Designing a nanobody against an integrating conjugative element protein

The target is an integrating conjugative element protein from Enterobacterales, possibly a single domain of it.

Target sequence: SMGLPVETPEMTPGKVDDRALHLPGIGALYLVGDDPLSREWLTQHAARLKAMNAAGMVVNVKSDAGLQALQALAQGGLLSPASGTDLAVRLRLSHYPVLITETGLSQQVK

Starting nanobody, numbered sequentially along the chain: QVQLVESGGGLVQAEGSLRLSCLVSGDVPFIFYMGWYRQAPGKQREFVARIKPNGGTEYADSVRGRFTISKDNSKKTLYLQMGSLQPEDTAVYYCRLSSFDSYWGQGTQVTVSS

Folding the sequences together gives this model.
Amino acid sequence: SMGLPVETPEMTPGKVDDRALHLPGIGALYLVGDDPLSREWLTQHAARLKAMNAAGMVVNVKSDAGLQALQALAQGGLLSPASGTDLAVRLRLSHYPVLITETGLSQQVK
Amino acid sequence: QVQLVESGGGLVQAEGSLRLSCLVSGDVPFIFYMGWYRQAPGKQREFVARIKPNGGTEYADSVRGRFTISKDNSKKTLYLQMGSLQPEDTAVYYCRLSSFDSYWGQGTQVTVSS
């Protein structure tokens, strides 16, 4: 496997309230796991996330099959497994799915 | 702790080419972007080029069309391909990793003779 499983103990699926941030240079970044909430969210937003050139991180995933299923939902957008621990600690972030931009974070994708 | 080590500098004639490398090692934080900066004698350090995780690139006007930034994630290396070099490109070139903090390499000297 390609560095699987990826685990981020600091984060679980759940609700994320909007919050303002100041992160110059981050671009558009989103976090998902291999849970049903993340899959539904990615299905709903994949086209928009791809249009904004958002980079995706799968922060909790156990298997290649799970990762490949998520990548299929991303409709060709960039989605790679990676630990979310640094982001979770630095941003005090406990839940995904979430979109993070230079000015804030939100579970809504405009 | 993350470490950045530049290499590939040297003496080159005008209109020549060089490729700079920046090896990233150690405990690498989340990367907002990586880039190259340069500082000529008696001048302030200036932006040259940067690359974001999504592949987006930006260049200073003075190098656009002549320099190309790229990365190889498997080798943990950032590159700067410098073409059509001019004496004005003479400087110490620094690799930068932008995260929640900024990290810099030690620099590599590029000298372009006429």
């Amino acid at each position: 496997s390609m560095g699987l499983p990826v685990e981020t103990p600091e984060m679980t699926p759940g609700k994320v309230d909007d919050r303002a941030l100041h992160l110059p240079g981050i671009g558009a970044l989103y976090l998902v796991g291999d849970d049903p909430l993340s899959r539904e969210w990615l299905t709903q937003h994949a086209a928009r996330l791809k249009a904004m050139n958002a980079a995706g991180m799968v922060v909790n995933v156990k298997s290649d099959a799970g990762l490949q299923a998520l990548q299929a939902l991303a409709q060709g957008g960039l989605l790679s497994p990676a630990s979310g621990t640094d982001l979770a600690v630095r941003l005090r972030l406990s839940h995904y799915p979430v979109l993070i931009t230079e000015t804030g974070l939100s579970q809504q994708v405009k | 702790q993350v470490q950045l080590v530049e290499s590939g500098g040297g003496l080159v004639q005008a209109e020549g080419s060089l490729r700079l490398s920046c090896l990233v090692s150690g405990d690498v934080p989340f990367i907002f972007y990586m880039g190259w900066y340069r500082q000529a004698p008696g001048k302030q350090r200036e932006f040259v080029a940067r690359i974001k995780p999504n592949g987006g690139t930006e260049y200073a006007d003075s190098v656009r069309g002549r320099f190309t930034i790229s990365k190889d994630n498997s080798k943990k290396t950032l590159y700067l391909q410098m073409g059509s070099l001019q004496p004005e490109d003479t400087a110490v070139y620094y690799c930068r990793l932008s995260s929640f903090d900024s990290y810099w390499g030690q620099g590599t000297q590029v000298t372009v003779s006429s």

All structures and effects on binding described here come from computer predictions, not measurements.

The first design makes four changes in the binder's CDR1 loop: P29→I, F30→Y, F32→V and Y33→H. It underperforms the starting nanobody badly in silico and cannot be placed reliably on the target. Originally, F30 lies against target I26, L29, M57 and L87, with F32 also on target I26 and Y33 on target G25. Adding a hydroxyl and shrinking a side chain may spoil this largely hydrophobic fit, though no single change can be blamed.

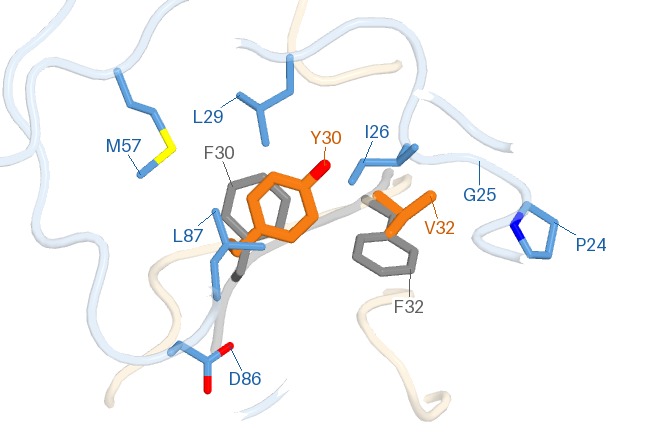
F30→Y and F32→V, laid onto the earlier pose near target I26, L29, M57 and L87, with old side chains gray, new ones orange and target residues blue. Only one of the repeated predictions is pictured each time, with dashes for its possible hydrogen bonds; the text counts only contacts that most of the models share.

Returning to the start, the second design tries D101→W in CDR3. This is predicted to be very damaging, leaving no dependable binding mode. Binder D101 only grazes target R90, so its contacts explain little, although a bulky ring may be a poor substitute for an acid near arginine.

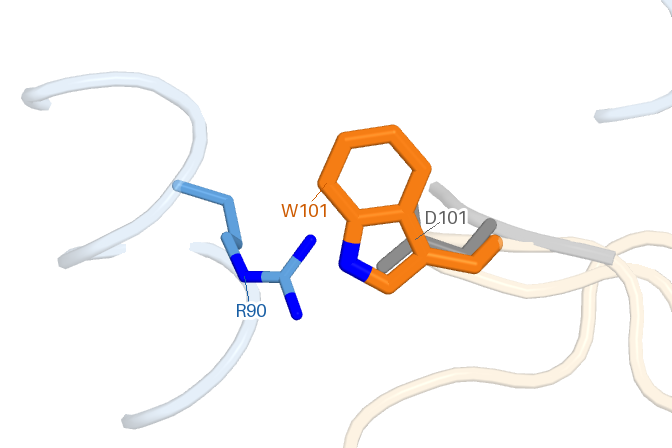
D101→W, laid onto the earlier pose beside target R90.

The third design applies P29→E to the starting CDR1 and is expected to be a stronger binder. The proline just brushes target D86, whereas the glutamate rests against target R90 and forms a salt bridge with it. That pairing of opposite charges plausibly helps, and binder N54 also gains contact with target L78. This design becomes the current lead.

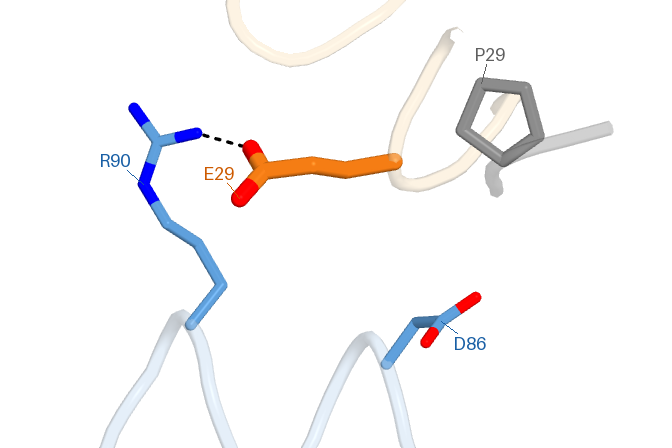
P29→E with target D86 and R90.

Next come F30→L, F32→M, N54→L and F100→W, across all three binding loops. The modelled interface deteriorates sharply, and no trustworthy arrangement emerges. In the current lead, F30 and F32 share target L29 and L87, F100 covers target L23, R90 and L91, and N54 hydrogen-bonds to the backbone of target L78. Leucine has no polar side chain to offer there, and two aromatic rings disappear, but these possible costs cannot be separated.

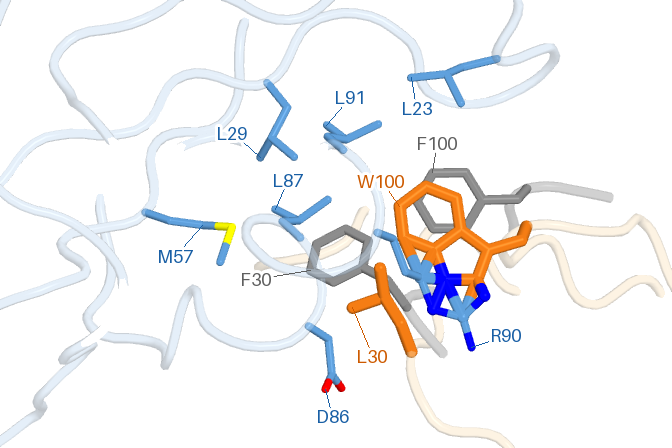
F100→W and F30→L among target L23, L29, M57, L87, R90 and L91.

The fifth design combines F30→M and F32→G with E58→Q in CDR2. It is expected to be a far weaker binder, and its position on the target is uncertain. Binder E58 has only a marginal contact with target N53. The likelier problem is in CDR1, where glycine removes the side chain covering target I26, L29 and L87 while its neighbour also loses a ring.

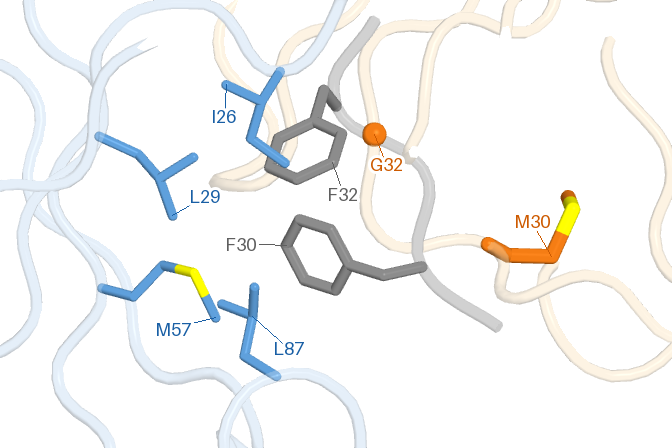
F30→M and F32→G near target I26, L29, M57 and L87.

The sixth design brings together E29→P, M34→L, P53→F and S98→R, and outperforms the current lead in silico. In CDR2, P53 meets only target A55, while F53 spreads over target L29, A55 and M57, a hydrophobic surface well suited to a ring. Binder position 34 makes no lasting contact either way, and position 98 trades a light touch on target G25 for one on P24. The nanobody shifts, moving F32 from target L29 and L87 toward L23 and G25, and the F30 backbone hydrogen-bonds to target D86. F53 is a plausible but unproven source of the gain, which comes despite losing the E29 salt bridge. All four changes carry forward.

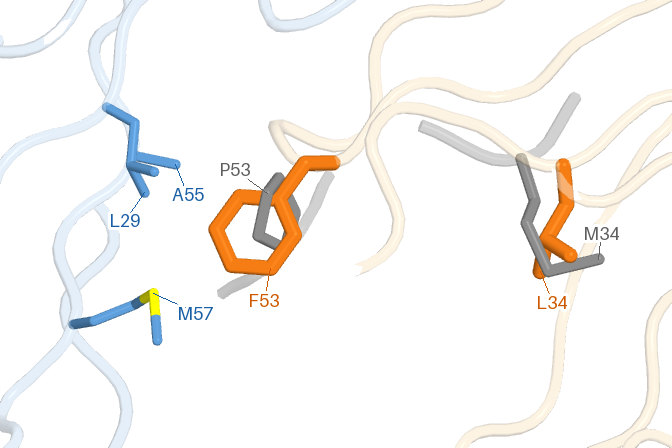
P53→F and M34→L, shown with target L29, A55 and M57.

The seventh design changes only F100→W in CDR3, which is predicted to be tolerated, with essentially the same result. Tryptophan keeps phenylalanine's contacts with target L23, L87, R90 and L91, and adds a hydrogen bond to target D86. Meanwhile binder F32 loses target L23, perhaps offsetting that bond. The current lead keeps F100.

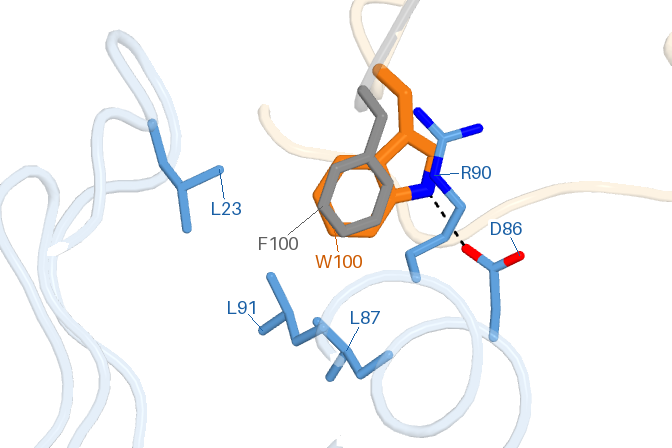
F100→W with target L23, D86, L87, R90 and L91.

Together, P29→G, Y33→L and F100→Y are predicted to weaken binding. Binder Y100 hydrogen-bonds to target D86 and retains L87, R90 and L91, but lets go of target L23. L33 merely skims target G25 and I26 where tyrosine sat against G25, and G29 stays as peripheral as proline. As the nanobody shifts, F32 swings back to target L29 and L87, and K52 bonds to the backbone of target N53. The new hydrogen bonds may not make up for looser packing, and the set is dropped.

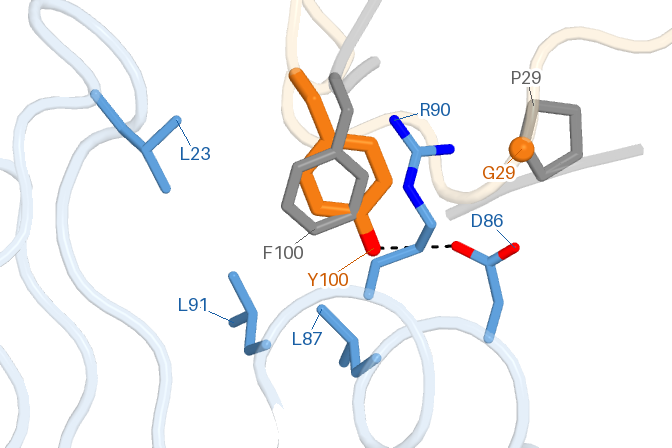
F100→Y and P29→G near target L23, D86, L87, R90 and L91.

The ninth design, with P29→H, F32→N, R98→S and F100→T, underperforms by a wide margin in silico and has no reliable placement. Binder P29 and R98 make only faint contacts in the current lead. F32, however, covers target L23, G25 and I26, and F100 covers a cluster of target leucines. Small polar replacements would probably leave those surfaces poorly buried.

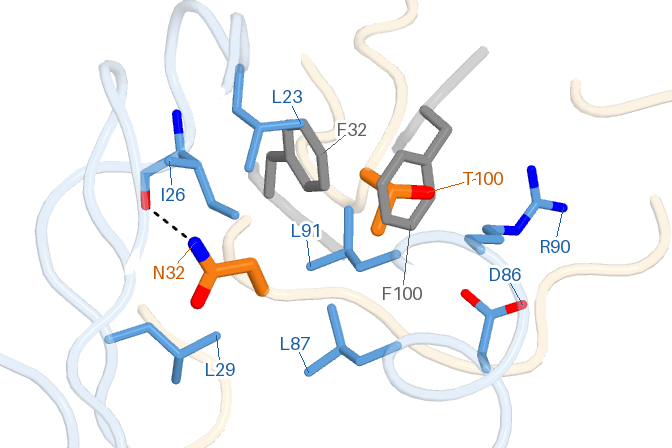
F100→T and F32→N near target L23, I26, L29, L87, R90 and L91.

With P29→E, F30→T and F100→W, the modelled interface improves. Binder T30 gives up phenylalanine's broad hydrophobic contacts but hydrogen-bonds to target D86, as does W100, which still covers target L23, L87, R90 and L91. The nanobody shifts so that F32 takes over target L29 and L87, and Y33 bonds to the backbone of target G25. E29 now lies against target D86, a normally unfavourable pairing of like charges, without its earlier salt bridge. Since W100 alone was neutral, the gain seems to need at least one CDR1 change. This becomes the current lead, showing that position 30 need not be aromatic.

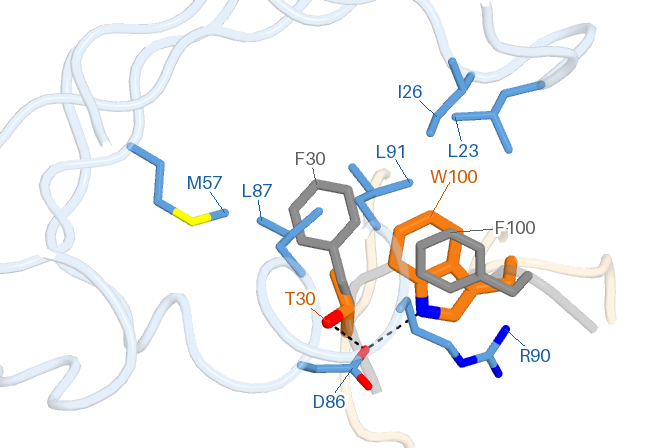
F100→W and F30→T with target L23, I26, M57, D86 and L87.

The eleventh design makes the single change F53→M and is expected to be a weaker binder. Phenylalanine spans target L29, A55, G56 and M57, while methionine reaches only M57. Hydrophobicity alone appears insufficient here, and the broad, flat ring probably matters. F53 stays.

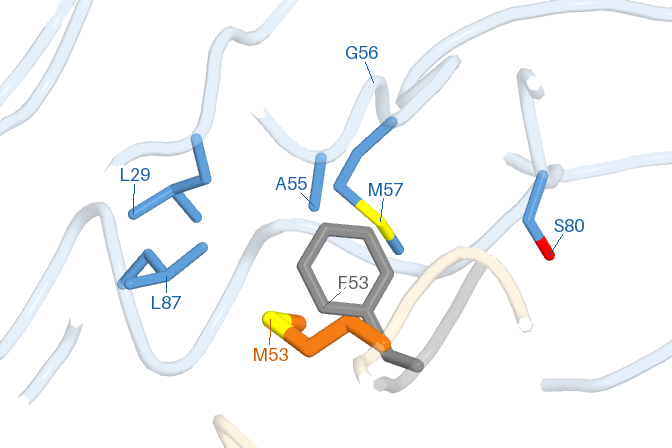
F53→M with target L29, A55, G56 and M57.

The combination of F32→L, Y33→H, N54→K and G56→A is predicted to weaken binding greatly. The nanobody adopts a different orientation. Binder L32 meets target M57 instead of I26, L29 and L87, and H33 abandons the backbone of target G25 for L78. K54 swaps its hold on target A55 and L78 for a salt bridge with target D64, and binder A56 loses glycine's slight contact with L78. The new salt bridge apparently cannot repay what is lost.

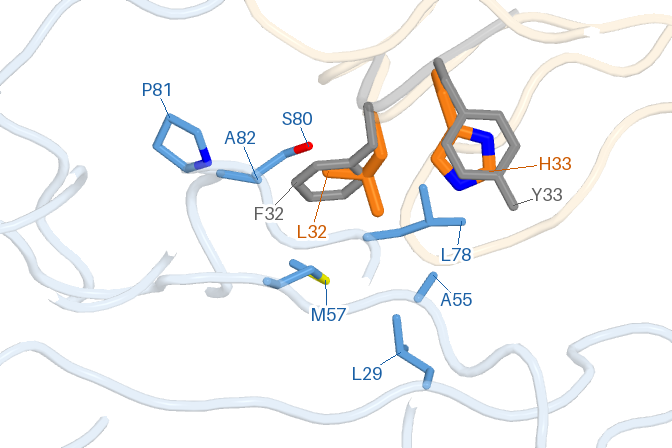
F32→L and Y33→H near target M57 and L78, with the old binder laid onto the new pose.

The thirteenth design introduces T30→S, F32→K, Y33→S and G55→D. These are predicted to be severely damaging, and no convincing complex forms. Serine could in principle keep T30's bond to target D86, but is probably too short to replace Y33 at target G25. Lysine would bring charge to target I26, L29 and L87, and aspartate would do so near target L78, both plausible penalties.

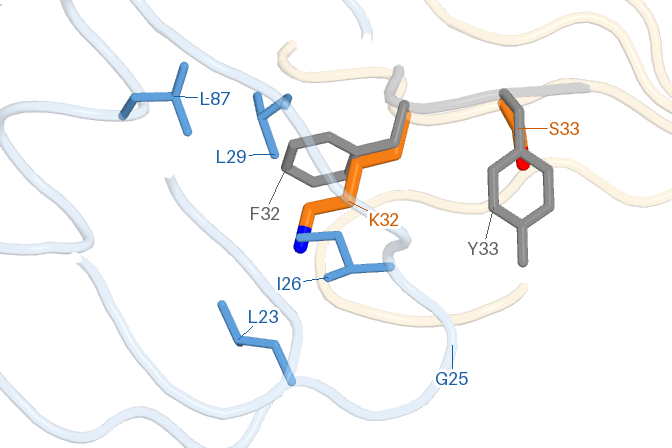
F32→K and Y33→S, laid onto the earlier pose near target G25, I26, L29 and L87.

On its own, R98→L in CDR3 underperforms the current lead in silico. Arginine here hydrogen-bonds to the backbone of target P24, whereas leucine simply rests on target G25. Binder Y33 also loses its bond to that glycine, although W100 gains packing against target D86. This target loop seems to favour a hydrogen-bond donor, so R98 is retained.

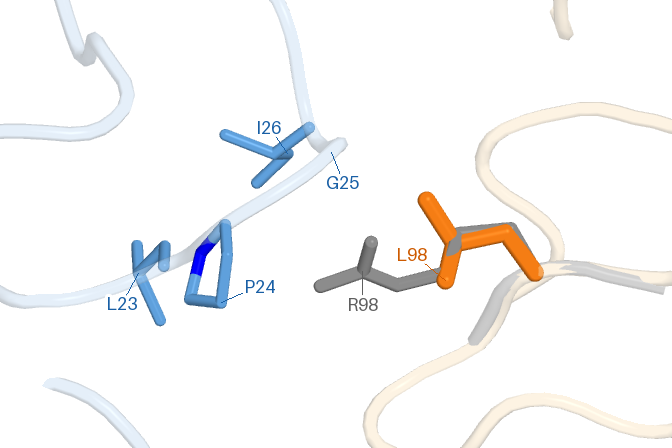
R98→L beside target L23, P24, G25 and I26.

The fifteenth design tries R98→K, and the modelled interface deteriorates. Like leucine, lysine settles on target G25 without bonding to P24, and a regained salt bridge between binder E29 and target R90 does not rescue it. Both substitutions suggest that arginine's reach and hydrogen-bonding geometry matter more than positive charge alone.

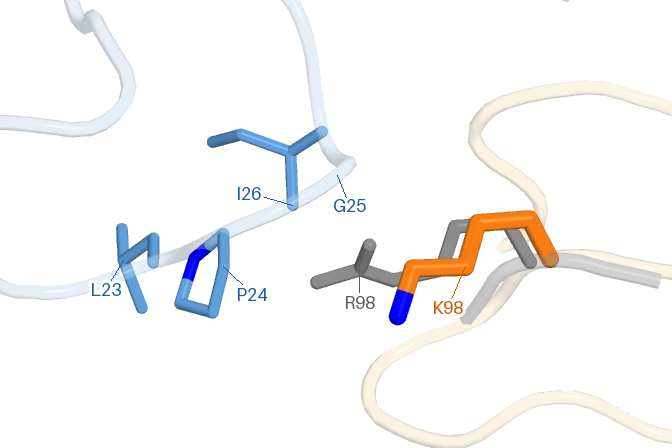
R98→K beside target L23, P24, G25 and I26.

A design carrying T30→S, F32→M, F53→N and N54→D is expected to be a much weaker binder, with its docking left unresolved. It removes both binder rings that meet target L29 and puts an acid where N54 bonds to the backbone of target L78. Unlike asparagine, a charged aspartate side chain cannot donate a hydrogen bond, so polar and hydrophobic contacts may both suffer.

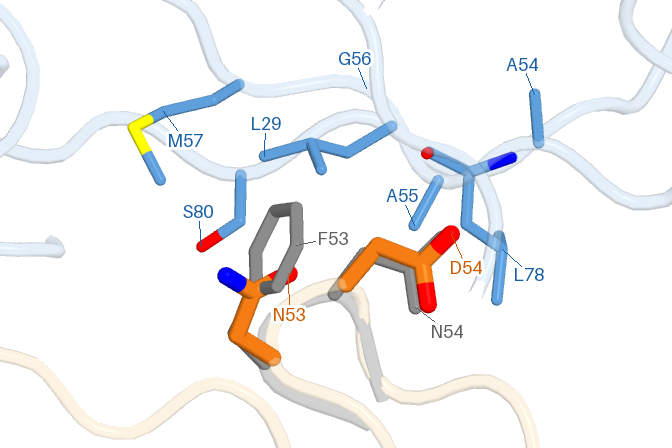
F53→N and N54→D, laid onto the earlier pose near target L29, A55, M57 and L78.

The seventeenth design combines E29→R, F32→S, Y33→R and F53→W. It underperforms heavily in silico and yields no credible placement. Binder R29 might have suited target D86, but S32 strips away the ring on target I26, L29 and L87. R33 and W53 also alter established contacts with target G25 and the surface around M57. These changes cannot be judged individually, and none is kept.

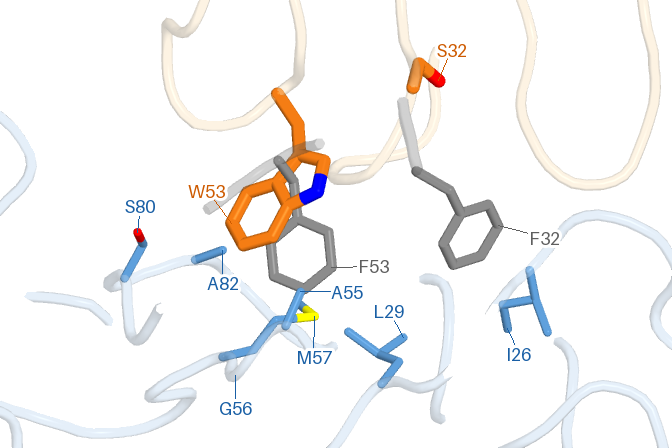
F53→W and F32→S near target I26, L29, A55, G56 and M57.

The best design overall is the tenth, carrying P29→E, F30→T, M34→L, P53→F, S98→R and F100→W relative to the start. It is expected to be a far stronger binder than the original, and its interface is modelled with confidence.

Final sequence: QVQLVESGGGLVQAEGSLRLSCLVSGDVETIFYLGWYRQAPGKQREFVARIKFNGGTEYADSVRGRFTISKDNSKKTLYLQMGSLQPEDTAVYYCRLRSWDSYWGQGTQVTVSS

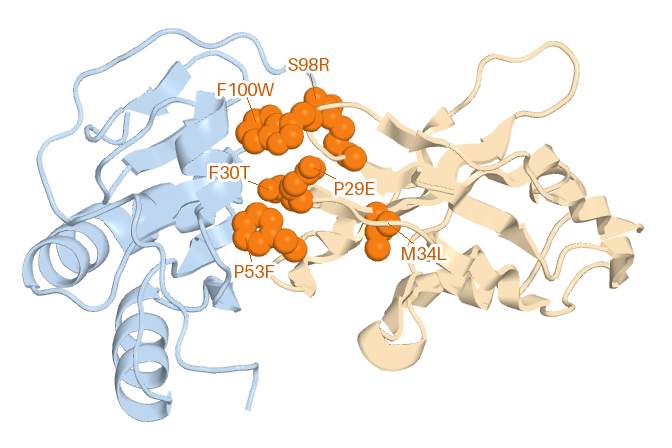
The final complex, with the target pale blue, the binder pale orange and side chains that differ from the start as orange spheres.

The predictions favour aromatic side chains from all three loops over this target's hydrophobic surface. Binder F32 covers target I26, L29 and L87, and F53 covers target L29, A55, G56 and M57. At binder position 100, phenylalanine or tryptophan suits target L23, L87, R90 and L91. Every design replacing F32 fares much worse, although it is never changed alone.

Around those rings, the predictions favour well-placed hydrogen bonds, with the clearest evidence for binder R98 reaching the backbone of target P24. Binder Y33 and N54 bond to the backbone at target G25 and L78, T30 and W100 engage target D86, and K52 and E58 engage target N53. Glutamate at binder position 29 can help, but its salt bridge is dispensable. The predictions argue against small or charged replacements for the core rings, methionine at binder position 53, leucine or lysine at 98, and tryptophan at 101.